Side-chain swaps in an antibody Fv designed against PaREP2a

The target is PaREP2a, from Pyrobaculum: MELPPGAKYKVYKTKKYTIYYLLDNVELKSEPERRIISGGHEFLYFGNTIVIRPIESSQAREAP

The starting Fv, with heavy (HC) and light (LC) chains each numbered sequentially: VH: QVQLVQSGAEVKKPGASVKVSCKASGYTFTEYVIHWVRQAPGQGLEWMGYILPEFGRTKYNEKFRGKATMTSDTSASTAYMELSSLRSDDTAVYYCARPEEFIGSIAYWGQGTTVTVSS VL: DIVMTQSPSTLSASVGDRVTITCKASQDVEDFLAWYQQKPGKAPKLLISDADTLASGVPSRFSGSGSGTEFTLTISSLQPDDFATYFCQQDLIALSTFGQGTKLEIK

All structures and binding outcomes here are computed predictions, not measurements.

1. With tyrosine in place of LC Glu30, is the Fv predicted to be a stronger or a weaker binder? A weaker one. The glutamate hydrogen-bonds to target Tyr17 and forms a salt bridge with target Arg34. The variant cannot be placed reliably, so its contacts are unknown, but losing the negative charge beside that arginine is a plausible cause. The starting design remains the parent sequence, the best so far and the basis for the next round.

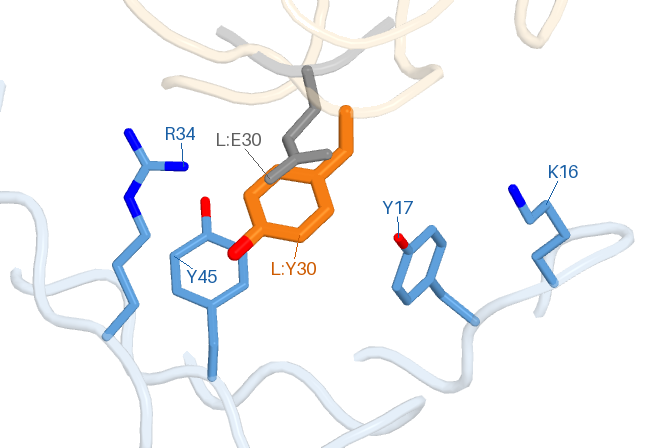
Tyrosine (orange) in place of LC Glu30 (gray), with target Lys16, Tyr17, Arg34 and Tyr45 in blue. Dashes in these pictures mark polar contacts in a single prediction; the discussion ignores those that don't recur across predictions.

2. How would binding shift with glutamine in place of LC Asp31 and lysine in place of LC Ile93? It is predicted to weaken greatly. LC Asp31 only grazes target Lys15 and Lys16, whereas LC Ile93 rests against target Tyr21, His41 and Phe43. Burying a charge among those rings may be costly, though the new pose is uncertain and neither swap is tested alone.

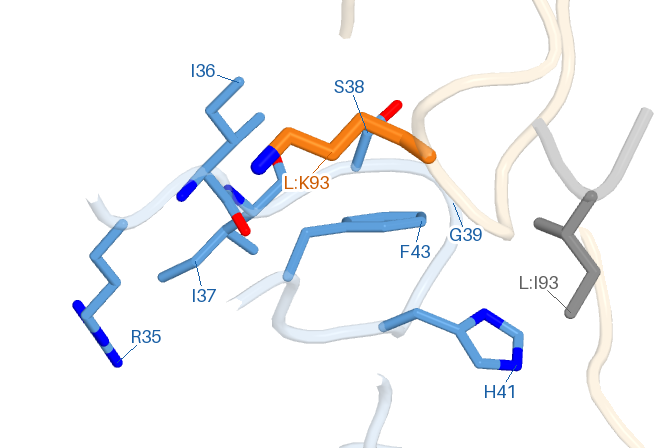
Lysine in place of LC Ile93, overlaid on the earlier pose, near target Ile36, Ser38, His41 and Phe43.

3. Does phenylalanine in place of both HC Ile103 and LC Ile93 compromise predicted binding? No, it improves it. HC Phe103 keeps the isoleucine's contact with target Tyr12 and also reaches target Tyr21 and Ile52. LC Phe93 stays on target Phe43, trades target Tyr21 and His41 for Ile36, and hydrogen-bonds through its backbone to target Ser38. Elsewhere, HC Glu31 gains a salt bridge to target Lys10. The larger rings probably cover these hydrophobic strands more fully, although the credit cannot be divided. Both swaps enter the parent sequence.

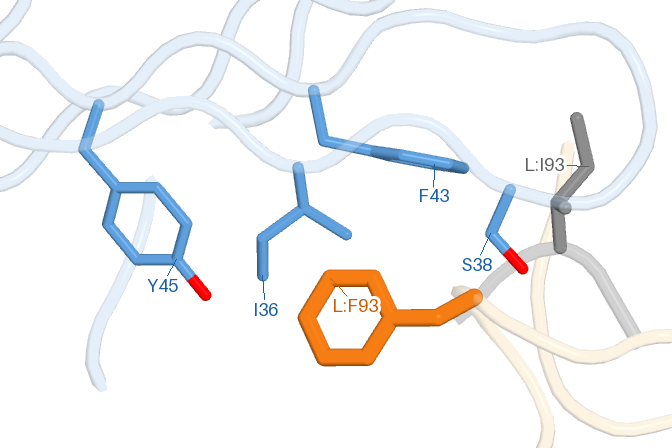
Phenylalanine in place of LC Ile93, with the old binder overlaid on the new pose, beside target Ile36, Ser38, Phe43 and Tyr45.

4. Would you keep or drop serine in place of LC Glu30? Drop it; predicted binding suffers badly. The glutamate now lies against target Tyr17 and Tyr45, hydrogen-bonds to both and pairs with target Arg34. Serine still hydrogen-bonds to target Arg34 and Tyr45, but the salt bridge and the target Tyr17 contact vanish, and the pose shifts. A short, neutral side chain apparently cannot stand in for glutamate's reach and charge.

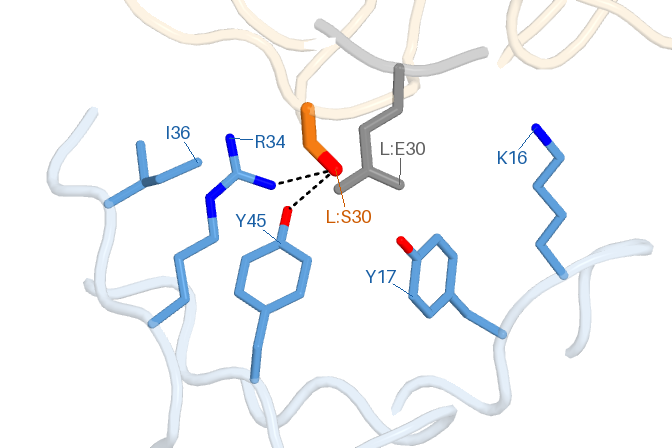
Serine in place of LC Glu30, with target Tyr17, Arg34 and Tyr45.

5. Will phenylalanine in place of HC Arg57 let the Fv engage the target more strongly? No, the prediction is far weaker binding. The arginine hydrogen-bonds to target Tyr21 and to the backbone of target Leu23, a residue it also leans on. Phenylalanine meets target Tyr21 and Glu62, but its ring has no donor groups to replace those bonds, which may be part of the cost.

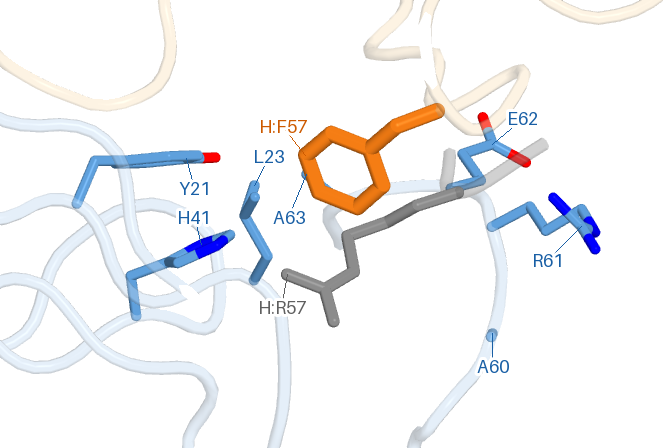
Phenylalanine in place of HC Arg57, with target Tyr21, Leu23 and Glu62.

6. Do valine in place of HC Phe103 and tyrosine in place of LC Asp50 weaken or strengthen the modelled grip? They weaken it sharply. Valine retains target Tyr12 and Tyr21 but falls short of target Ile52. LC Tyr50 settles against target Thr14 and lacks the aspartate's backbone hydrogen bond with target Lys15. The smaller hydrophobic side chain, the loss of an acid beside a lysine-bearing loop, or both could be responsible.

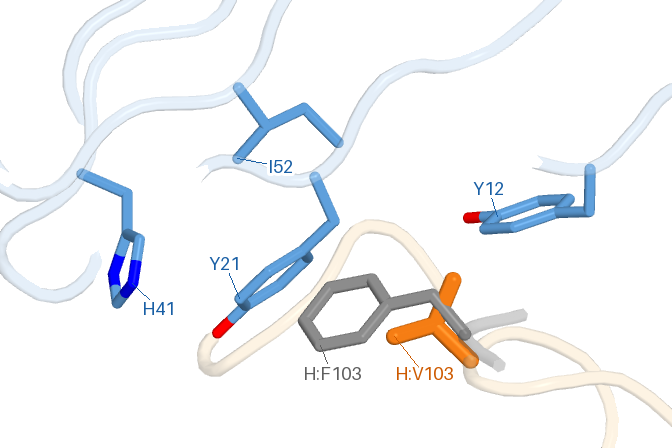
Valine in place of HC Phe103, with target Tyr12, Tyr21, His41 and Ile52.

7. With tyrosine in place of HC Arg57 and methionine in place of HC Phe103, is the Fv expected to be stronger or weaker than the parent sequence? Much weaker. Tyrosine preserves the bond to the target Leu23 backbone and touches target Gln59, but gives up the bond to target Tyr21. Methionine, like valine, reaches target Tyr12 and Tyr21 while missing Ile52. Each seems only a partial substitute, and their costs cannot be separated.

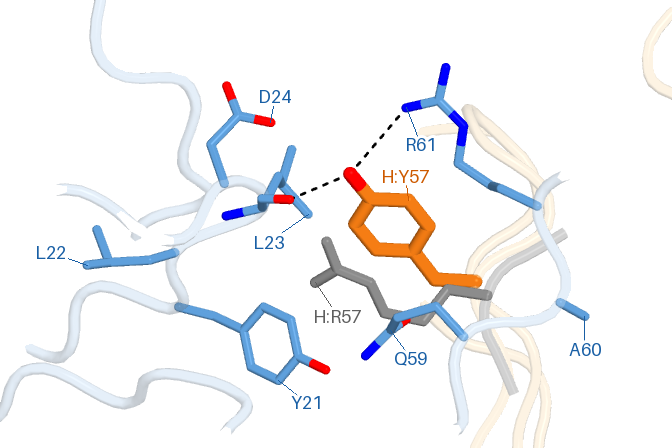
Tyrosine in place of HC Arg57, with target Tyr21, Leu23 and Gln59.

8. How would binding shift if the Fv took on leucine in place of LC Ala94? It is predicted to strengthen. Alanine merely brushes target Ser38, while leucine nestles against target Tyr21, Phe43 and Ile52, probably filling hydrophobic space that a methyl group leaves open. HC Tyr50 loses its hydrogen bonds to target Tyr21 and His41, which suggests they are dispensable here. The leucine joins the parent sequence.

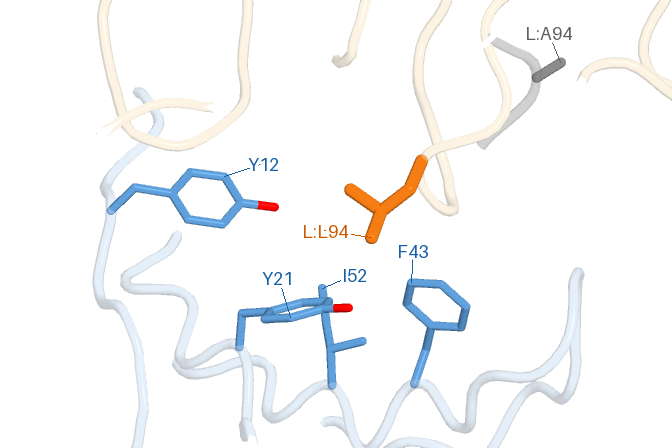
Leucine in place of LC Ala94, with the old binder overlaid on the new pose, among target Tyr12, Tyr21, Phe43 and Ile52.

9. Do asparagine in place of HC Tyr50 and phenylalanine in place of HC Arg57 compromise computed binding? Yes, severely. HC position 50 has little target contact with either side chain. The arginine's hydrogen bonds to the backbone of target Leu23 and Ala60 give way to ring contacts with target Ala63 and Pro64. Since the same phenylalanine is costly alone in round 5, it is the likelier cause.

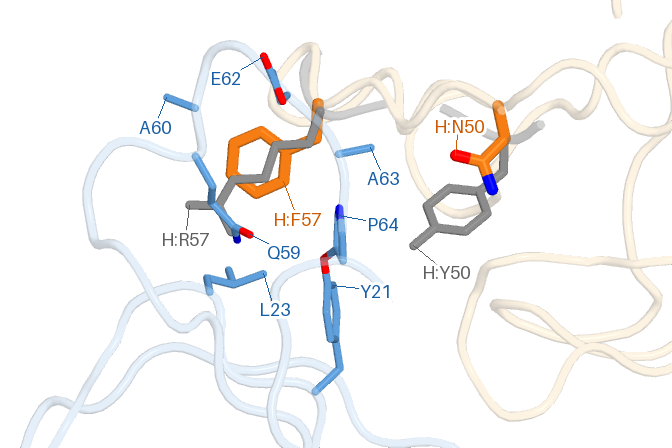
Phenylalanine in place of HC Arg57 and asparagine in place of HC Tyr50, with target Leu23, Ala60, Ala63 and Pro64.

10. Would you keep or drop a variant with tyrosine in place of LC Phe32 and glycine in place of LC Asp52? Drop it; predicted binding falls steeply. The phenylalanine sits against target Tyr17 and Ile19, and tyrosine holds only the first. Glycine forfeits the salt bridge to target Lys15 and makes no lasting contact. The pose also moves, and HC salt bridges to target Glu62 disappear. Either the added hydroxyl or the missing charge could set this off.

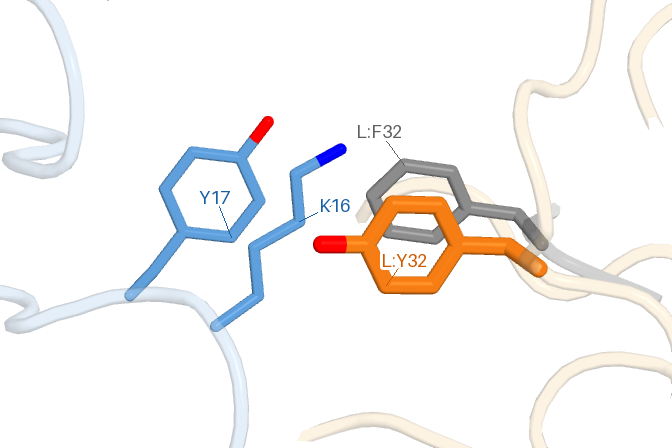
Tyrosine in place of LC Phe32, with the old binder overlaid on the new pose, beside target Lys16 and Tyr17.

11. Will leucine in place of LC Phe32 and histidine in place of LC Leu94 let the Fv engage more strongly? No, it is expected to engage far less strongly. LC Leu32 keeps target Tyr17 but exchanges target Ile19 for Thr14. The histidine lies against target Ile36, away from the target Tyr21, Phe43 and Ile52 cluster. A polar ring plausibly suits that cluster poorly, although the other swap may contribute.

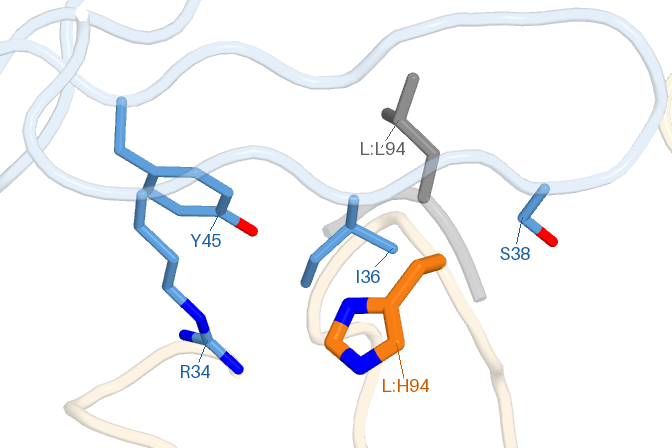
Histidine in place of LC Leu94, with the old binder overlaid on the new pose, near target Arg34, Ile36, Ser38 and Tyr45.

12. Do arginine in place of HC Tyr50 and leucine in place of LC Thr53 loosen or tighten the predicted grip? They loosen it greatly. The tyrosine skims target His41, and the arginine skims target Pro64. Leucine makes fuller contact with target Lys15 than threonine does, while HC Tyr60 loses a backbone hydrogen bond to target Glu62. These modest changes do not explain so large a loss.

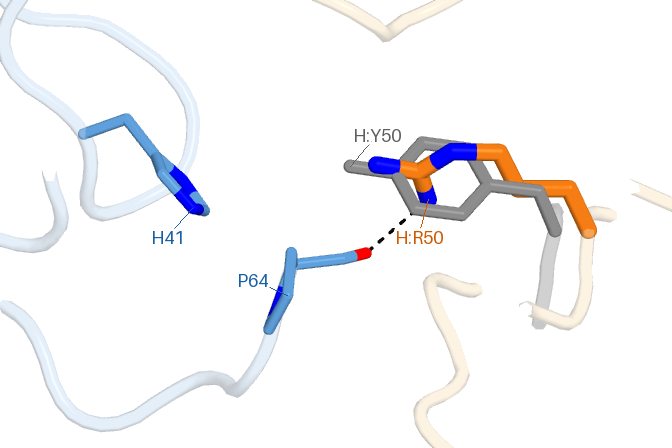
Arginine in place of HC Tyr50, with target His41 and Pro64.

13. With isoleucine in place of both HC Phe55 and LC Leu92, is the Fv predicted to be a stronger or a weaker binder? A stronger one. The phenylalanine rests on target Leu23, whereas HC Ile55 only grazes target Leu23 and Ala60. LC Ile92 loses the leucine's faint contact with target Tyr45. Elsewhere, HC Arg57 gains target Pro54 and LC Leu94 gains target His41, but HC Phe103 leaves target Tyr21 and LC Glu30 loses its bond to target Tyr45. The contacts offer no clear reason for the gain. Both swaps pass into the parent sequence.

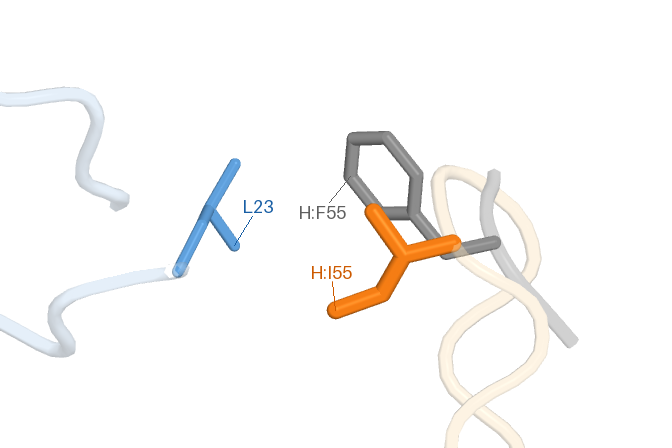
Isoleucine in place of HC Phe55, with target Leu23.

14. How would binding shift with phenylalanine in place of LC Glu30 and isoleucine in place of LC Phe32? It is predicted to weaken drastically. LC Phe30 touches target Tyr17, Tyr45 and Ile50, but lacks the hydrogen bond to target Tyr17 and the salt bridge to target Arg34. LC Ile32 keeps target Thr14 and Ile19 while losing Tyr17, and the pose changes. Rounds 1 and 4 suggest that the missing glutamate bears at least part of the blame.

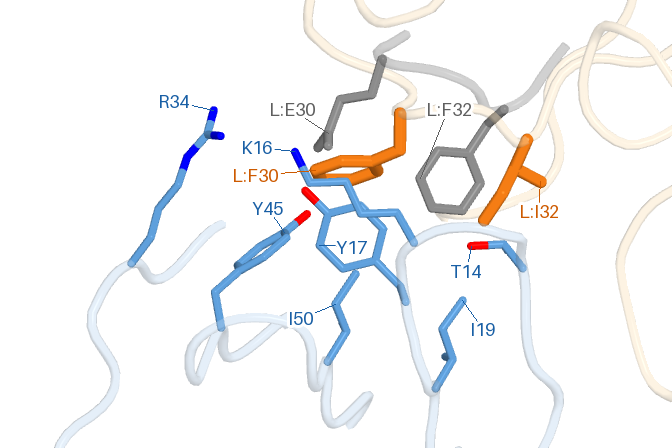
Phenylalanine in place of LC Glu30 and isoleucine in place of LC Phe32, with target Thr14, Tyr17, Ile19, Arg34, Tyr45 and Ile50.

15. Do tyrosine in place of HC Arg57 and histidine in place of LC Phe93 compromise modelled binding? Yes, heavily. Tyrosine lies against target Tyr21 and His41 without the arginine's hydrogen bonds to target Tyr21 and Leu23. Histidine keeps target Ile36 and hydrogen-bonds to target Arg34 and Tyr45, but leaves target Ser38 and Phe43. The Fv repositions, and HC Glu101 loses its hold on target Tyr12 and Lys13. The new polar contacts apparently cannot repay the combined losses.

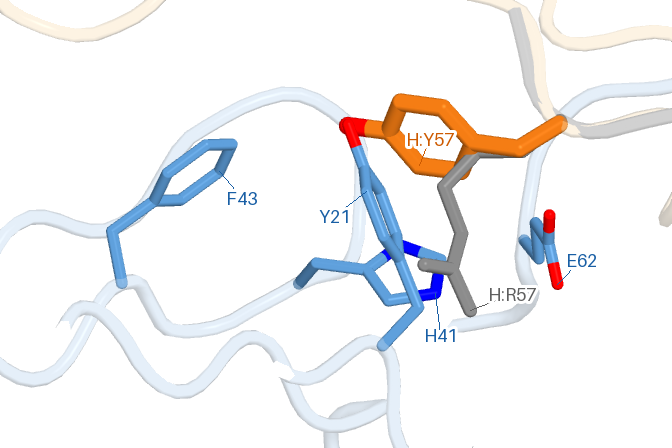
Tyrosine in place of HC Arg57, with the old binder overlaid on the new pose, near target Tyr21, His41, Phe43 and Glu62.

The best design overall comes from round 13 and is predicted to bind far better than the start. It carries HC Ile55 and Phe103 together with LC Ile92, Phe93 and Leu94.

Its sequence is: VH: QVQLVQSGAEVKKPGASVKVSCKASGYTFTEYVIHWVRQAPGQGLEWMGYILPEIGRTKYNEKFRGKATMTSDTSASTAYMELSSLRSDDTAVYYCARPEEFFGSIAYWGQGTTVTVSS VL: DIVMTQSPSTLSASVGDRVTITCKASQDVEDFLAWYQQKPGKAPKLLISDADTLASGVPSRFSGSGSGTEFTLTISSLQPDDFATYFCQQDIFLLSTFGQGTKLEIK

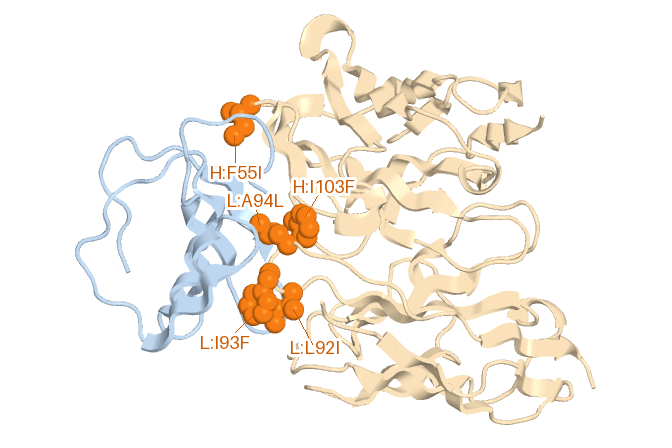
The whole final complex, with the target in pale blue, the Fv in pale orange and the side chains that differ from the start as orange spheres.

Against PaREP2a, the predictions favor sizeable hydrophobic side chains from both CDR3 loops over the target's strands. Leucine at LC 94, the one gain traced to a single swap, covers target Tyr21, His41, Phe43 and Ile52. Phenylalanine at LC 93 meets target Ile36 and Phe43, and phenylalanines at HC 102 and 103 meet target Tyr12.

Around that core, they favor long, charged side chains with specific partners: glutamate at LC 30 for target Arg34 and Tyr17, and arginine at HC 57 for target Tyr21 and the Leu23 backbone. Phenylalanine at LC 32 against target Tyr17 and Ile19, and aspartates at LC 50 and 52 beside target Lys15, also look worth keeping, though the evidence comes only from paired swaps.

The predictions argue against neutral replacements for LC Glu30 and aromatic ones for HC Arg57. With less certainty, they also disfavor polar or charged side chains at LC 93 and 94, and giving up the ring at HC 103.